Biochemist: What does the starting design look like on its target, a COG complex component COG2 C-terminal domain-containing protein from Diversisporales?

The target sequence, possibly a single domain, is: MNDQPAIEESISSSLSSMQSDLPDLNQKIATILTKRCTETLRQHIRSVITQFRGSNTKPPTEASYFVPHIIKPLITFCKVNKQLLSGKRRNECNSIVADAVALRYYNIVFEHLTTLKKTEESSKIMKRLKKGKSTRSSFFAGNNNGDGSDESGALMSDEDKIRLQILLDVKQFGKEVWVFYSCIFVI

The 63-residue minibinder starts as: MSEKEIEKEALVYLLEFLIRVAEFKIKAIRASGNLSPAQRRELRQLEERVRQLKKEKAKVLAS

Backbone model:
Amino acid sequence: MNDQPAIEESISSSLSSMQSDLPDLNQKIATILTKRCTETLRQHIRSVITQFRGSNTKPPTEASYFVPHIIKPLITFCKVNKQLLSGKRRNECNSIVADAVALRYYNIVFEHLTTLKKTEESSKIMKRLKKGKSTRSSFFAGNNNGDGSDESGALMSDEDKIRLQILLDVKQFGKEVWVFYSCIFVI
Amino acid sequence: MSEKEIEKEALVYLLEFLIRVAEFKIKAIRASGNLSPAQRRELRQLEERVRQLKKEKAKVLAS
Repeated sequence: MNDQPAIEESISSSLSSMQSDLPDLNQKIATILTKRCTETLRQHIRSVITQFRGSNTKPPTEASYFVPHIIKPLITFCKVNKQLLSGKRRNECNSIVADAVALRYYNIVFEHLTTLKKTEESSKIMKRLKKGKSTRSSFFAGNNNGDGSDESGALMSDEDKIRLQILLDVKQFGKEVWVFYSCIFVI
Repeated sequence: MSEKEIEKEALVYLLEFLIRVAEFKIKAIRASGNLSPAQRRELRQLEERVRQLKKEKAKVLAS
């Protein structure tokens, strides 16, 4: 018995259903890609924060290693599926993903900077209480407490190293995503 | 540069990036000429998104 007509009908019905659902398919694809781009982002940003704690590290001069990889799942998807999607449909999906990734990045950065500020202010309060004690203890010794280790001194605090690293990271991210956007709309 | 300025610069950079992307899309839609009802809806949504992002940027700068 020949099953060829039933198989062809099933394939044709599946293709018709997919065509009528194309907007929902784009949204589903965008959701999956956004998740893949951002699923480890919170962990990477937390690692930036911890790498400067309690160590005598140099101020950062370049973006973190993970930044070029944030949108790599999106880039890979576009390369593999270049011929499967029309340019307009592909650009729409890619635009949705890039926006969602950037917004997620902003929210995570905002959250971590807020936490960093709260921790730093608690530390300043404790340091003032101890400094008041130390000032009384140093009553008999002339000391130079104006060296500015907590102010505009020559050395960058651990918190400011973290802030500078985050700034370098977000700038690199924006540069790479913008290049990607430029390529989308050229084609 | 103070800690407050570095923090604001990082947050503002991402917000300005999001605004620039939304404005780029708005420009692309308007350049296409005759707009479909779906394109007009997308344009309104993008314009509201820009407004919301600019409001958030102002909050960050004021903090």

Structural biologist: All structures and outcomes here are computed predictions, with nothing measured at the bench. The binder's first helix lies along target helices, presenting L11, L14, L15, F17 and L18 to a largely hydrophobic surface, with charged residues toward both ends. From its second helix, E56 reaches target Y106. Each design is compared with the template, the best one so far.

Biochemist: What happens with Y to D at binder position 13?

Structural biologist: Y13 rests against target V170 and K171 and hydrogen-bonds to the latter's backbone. Predicted affinity falls. Aspartate forms a salt bridge with K171, which apparently cannot replace the ring's packing and the hydrogen bond.

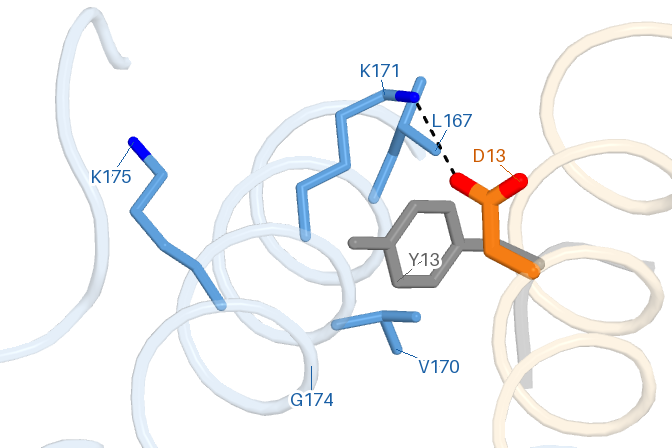
Y to D at position 13 near target V170 and K171, with the old side chain gray, the new one orange and target residues blue. Here and below, any dashes link polar atoms that lie close in one sampled model; the text goes by what most predictions agree on, which may be fewer bonds.

Biochemist: And E to F at position 7?

Structural biologist: E7 touches target L113 and pairs with target R163. The design scores far below the template. Phenylalanine keeps L113 but loses the salt bridge, and binder L14 loses target Y105 and F173, suggesting that the charge pair helps seat the helix.

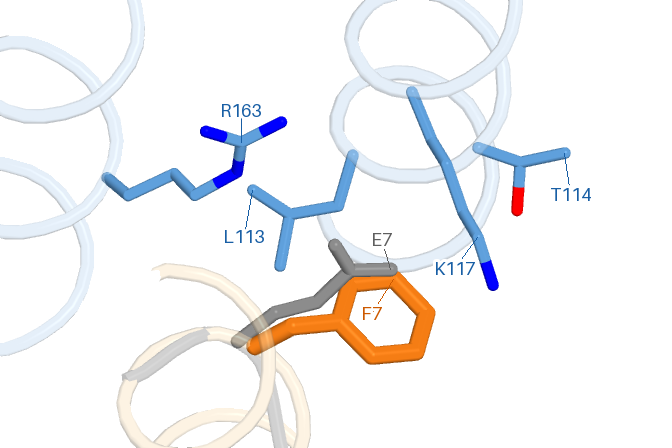
E to F at position 7, with target L113, K117 and R163.

Biochemist: What about E to D at position 3?

Structural biologist: E3 forms a salt bridge with target R163, close to the target's acidic E120 and D160. The prediction is essentially unchanged. Aspartate keeps the same attraction and repulsions, which probably explains the tie.

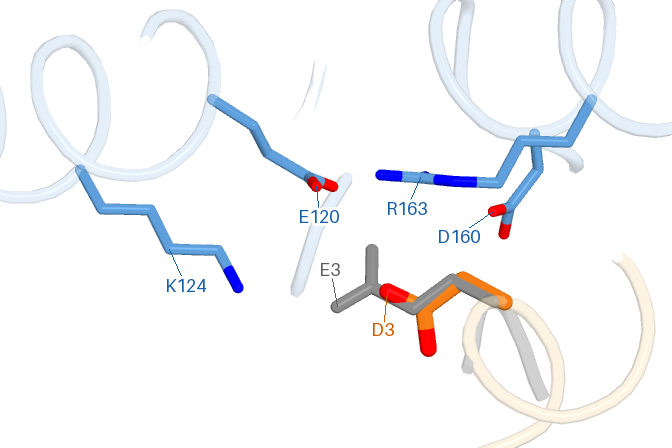
E to D at position 3, with target E120, D160 and R163.

Biochemist: Suppose the charge is reversed, E to R at position 3?

Structural biologist: That removes the same glutamate from between target R163 and the two acids. Predicted affinity rises, and this becomes the template. Arginine pairs with target D160 and still lies against R163 despite their like charges. Relief of the acidic repulsion may contribute.

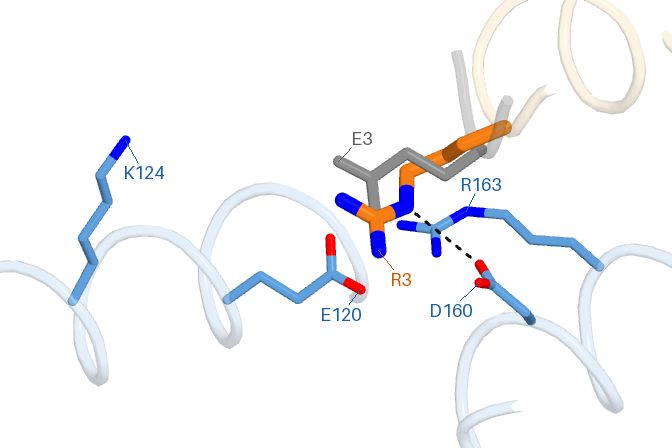
E to R at position 3, with target E120, D160 and R163.

Biochemist: What does A to R at position 10 do?

Structural biologist: A10 sits against target L167. The predicted effect is strongly negative. No reliable binding arrangement emerges, so I can only infer that a long, charged side chain fits poorly where a methyl group sat.

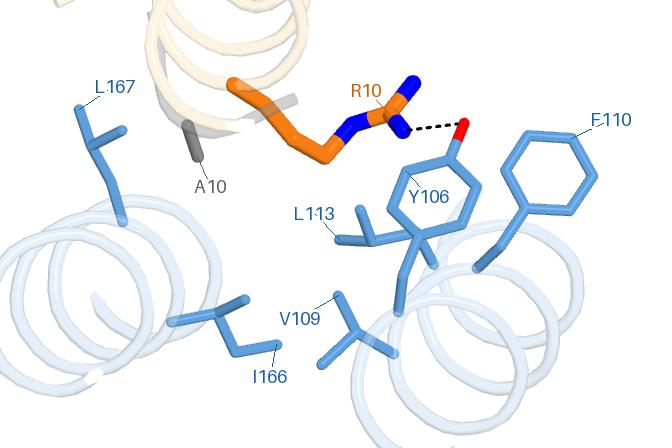
A to R at position 10, with target L113, I166 and L167.

Biochemist: How about R to N at position 3 with Y to D at position 13?

Structural biologist: R3 contacts target D160 and R163, while Y13 covers target V170 and K171. The pair comes out behind in the prediction. Asparagine retains only R163, and aspartate pairs with K171. Losing the tyrosine is a plausible cause, given its earlier cost alone, but the asparagine's share is unknown.

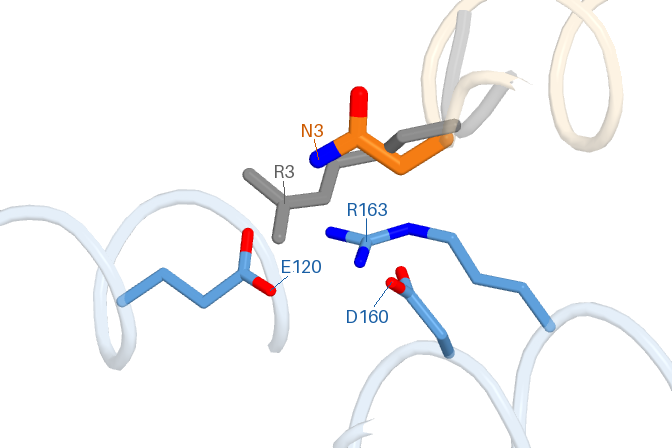
R to N at position 3, with target E120, D160 and R163.

Biochemist: And E to D at position 9 with E to Q at position 56?

Structural biologist: E9 touches target L167 and forms a salt bridge with target K171; E56 hydrogen-bonds to target Y106. The design scores level with the template. Aspartate keeps only L167, while glutamine preserves the hydrogen bond. Neither that salt bridge nor the charge at 56 seems essential.

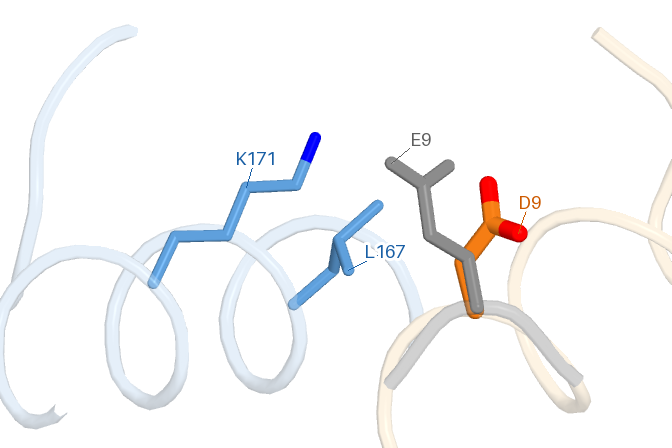
E to D at position 9, with target L167 and K171.

Biochemist: What comes of K to W at position 25?

Structural biologist: K25 lies against target S95. Predicted affinity falls sharply. Tryptophan touches target N91, E92, S95 and F185 and hydrogen-bonds to S95, but binder F24 loses target Y181. The bulky ring may disturb neighboring packing despite its added contacts.

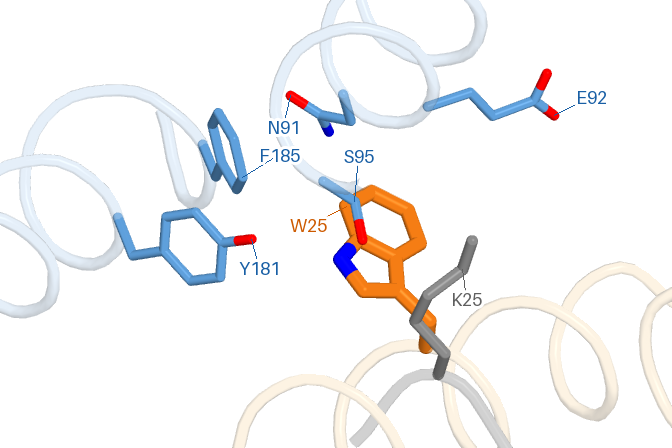
K to W at position 25, with target N91, E92, S95 and F185.

Biochemist: And F to K at position 24?

Structural biologist: F24 meets the target's Y181 and F185 rings. The design is superior by the score and becomes the template, carrying R3 and K24. Lysine keeps only Y181, so the contacts don't explain the gain. Perhaps a flexible chain with a charged tip suits this edge of the interface.

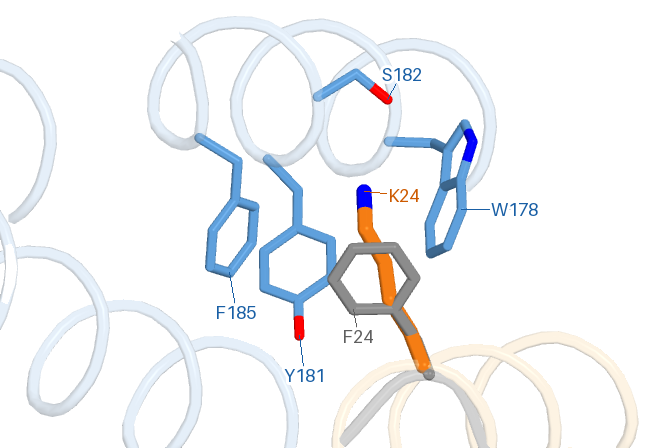
F to K at position 24, with target W178, Y181 and F185.

Biochemist: What about L to N at position 11 with E to D at position 56?

Structural biologist: L11 nestles among target Y106, F110 and L113, and E56 hydrogen-bonds to Y106. This comes out far behind in the prediction. The binder shifts: N11 meets target I11, D56 bonds to target S10, and binder E7 loses target L113 and R163. A polar residue may disrupt the hydrophobic cluster, though either change could contribute.

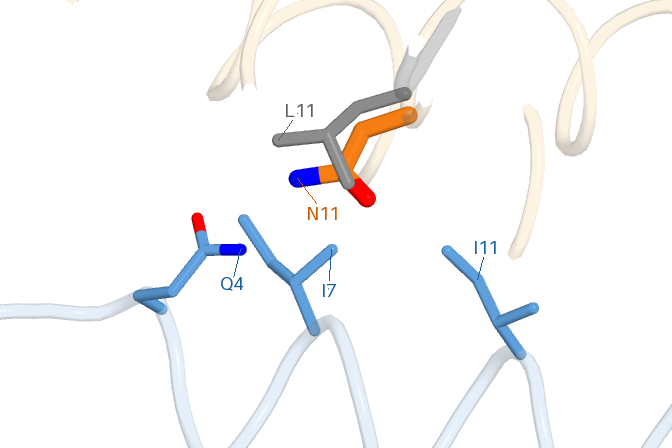
L to N at position 11, with the old binder overlaid on the new pose beside target Q4, I7 and I11.

Biochemist: How does K to H at position 24 fare?

Structural biologist: K24 leans on target Y181. The predicted effect is neutral, so lysine stays. Histidine touches target Y181 and F185, and binder V21 gains target W178, but extra contact here seems to add little.

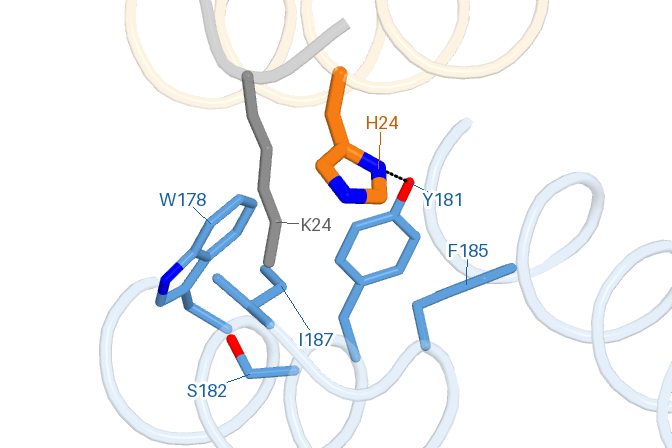
K to H at position 24, with target W178, Y181 and F185.

Biochemist: And L to V at position 11?

Structural biologist: The leucine spans target Y106, F110 and L113. Predicted affinity falls steeply. The binder has no dependable placement; valine, shorter and branched near the backbone, probably cannot fill that space.

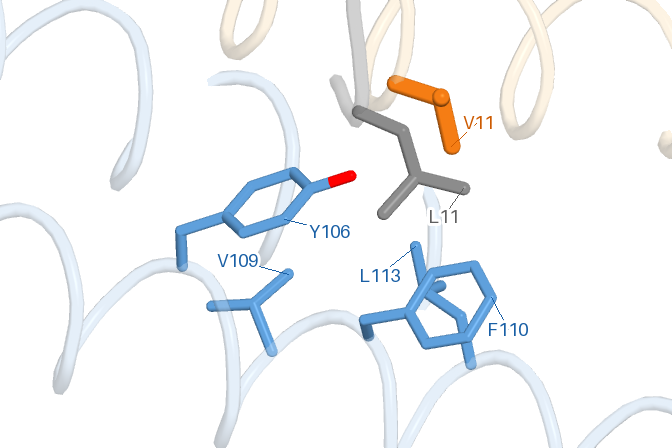
L to V at position 11, with target Y106, F110 and L113.

Biochemist: What about L to M at position 11?

Structural biologist: The leucine again starts with those three target partners. The design is far inferior by the score. Methionine keeps target Y106 and L113 but misses F110, while binder L14 gains target V109. The site appears to need leucine's shape as well as its hydrophobicity.

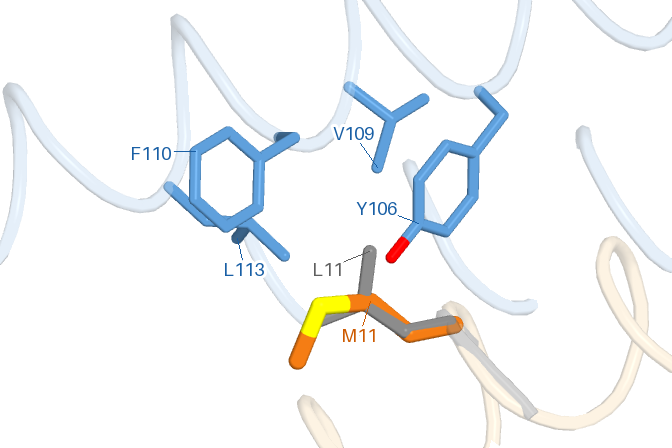
L to M at position 11, with target Y106, F110 and L113.

Biochemist: And L to I at position 15?

Structural biologist: L15 rests on target Y106. This scores far below the template. Isoleucine still touches Y106, so the cause is unclear. Contacts rearrange elsewhere, with binder L18 leaving target D99 and binder K25 pairing with it, so branching near the backbone may alter how the helix sits.

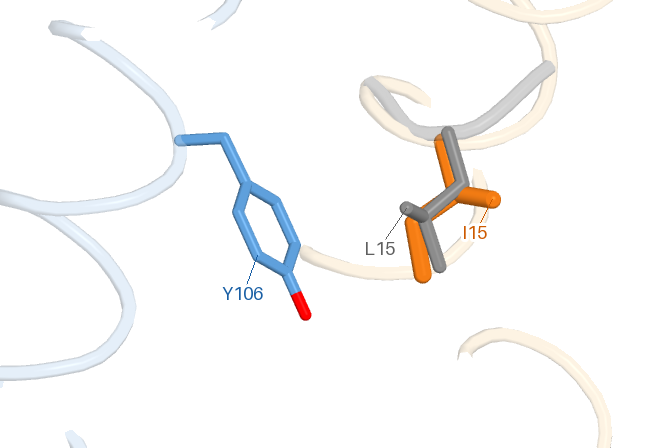
L to I at position 15, with target Y106.

Biochemist: What does R to N at position 49 do?

Structural biologist: In the template, R49 reaches from the second helix to form a salt bridge with target D99. The predicted effect is negative. Asparagine makes no lasting target contact, probably lacking both reach and charge. Binder K25 pairs with D99 instead, apparently without compensating.

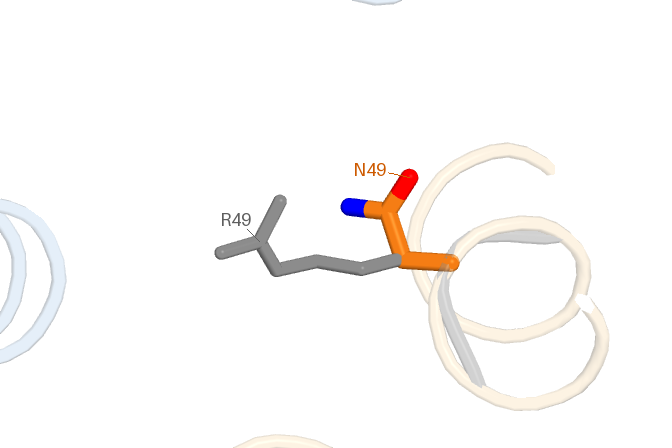
R to N at position 49, with the old binder overlaid on the new pose and no target residue near enough to draw.

Biochemist: How about R to Q at position 3?

Structural biologist: In this template R3 pairs with target E120 and touches target R163, with like charges nearby on R163 and target K124. Predicted affinity holds steady. Glutamine keeps the R163 contact; losing attraction and repulsion together may cancel out.

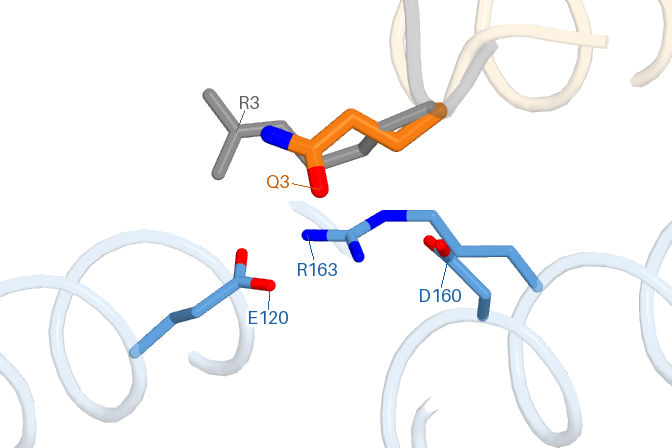
R to Q at position 3, with target E120, D160 and R163.

Biochemist: And R back to E at position 3?

Structural biologist: R3 has the same target partners, E120 and R163. The two designs come out about even in the prediction. Glutamate regains its salt bridge with R163 and its acidic neighbors. Arginine's earlier advantage doesn't recur in this background, which argues against a simple charge preference.

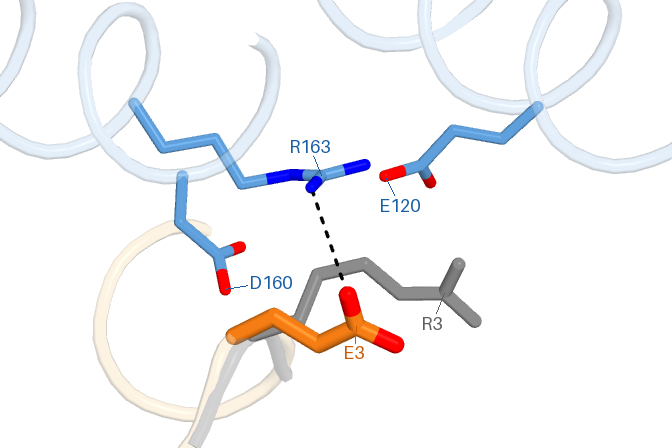
R to E at position 3, with target E120, D160 and R163.

Biochemist: What about R to S at position 3 with I to M at position 6?

Structural biologist: R3 contacts target E120 and R163, and I6 lies on target R163 and L167. The design scores above the template and replaces it. Serine hydrogen-bonds to target D160 and touches R163, while methionine lies across target D160, R163 and L164. A small neutral residue may suit the mixed charges, and a flexible one may pack better, but their effects can't be separated.

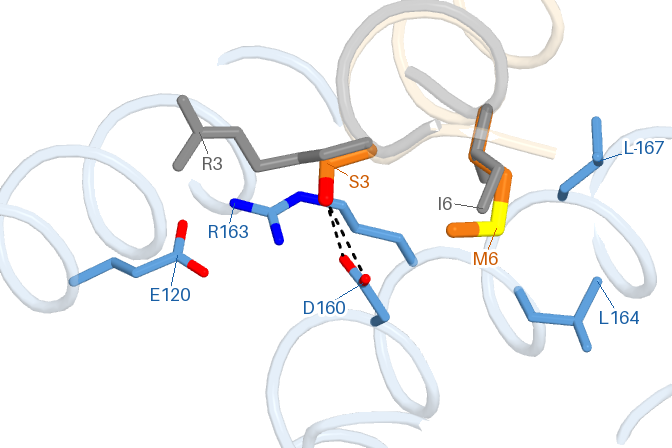
R to S at position 3 and I to M at position 6, with target D160, R163, L164 and L167.

Biochemist: Which design is best overall?

Structural biologist: That one, carrying S3, M6 and K24. It comes out far ahead of the start in the prediction, with a confidently modelled interface.

Its sequence is: MSSKEMEKEALVYLLEFLIRVAEKKIKAIRASGNLSPAQRRELRQLEERVRQLKKEKAKVLAS

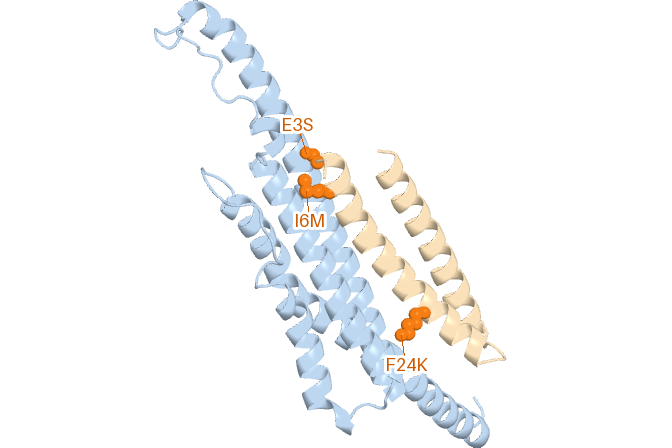
The whole final complex, with the target pale blue, the binder pale orange and side chains that differ from the start as orange spheres.

Biochemist: So what does this target want from a binder?

Structural biologist: The predictions favor a closely fitted hydrophobic helix face: leucine at 11 against target Y106, F110 and L113, leucine at 15, a small alanine at 10, and tyrosine at 13 over target V170 and K171. Binder L14, F17 and L18 extend that face, though no change tests them. Around it, they favor glutamate at 7 for target R163 and arginine at 49 for target D99.

The edges are more tolerant, with serine at 3 favored alongside methionine at 6, and lysine or histidine at 24. The predictions argue against arginine at 10, aspartate at 13, tryptophan at 25, breaking the salt bridges at 7 and 49, and even conservative replacements for the leucines at 11 and 15.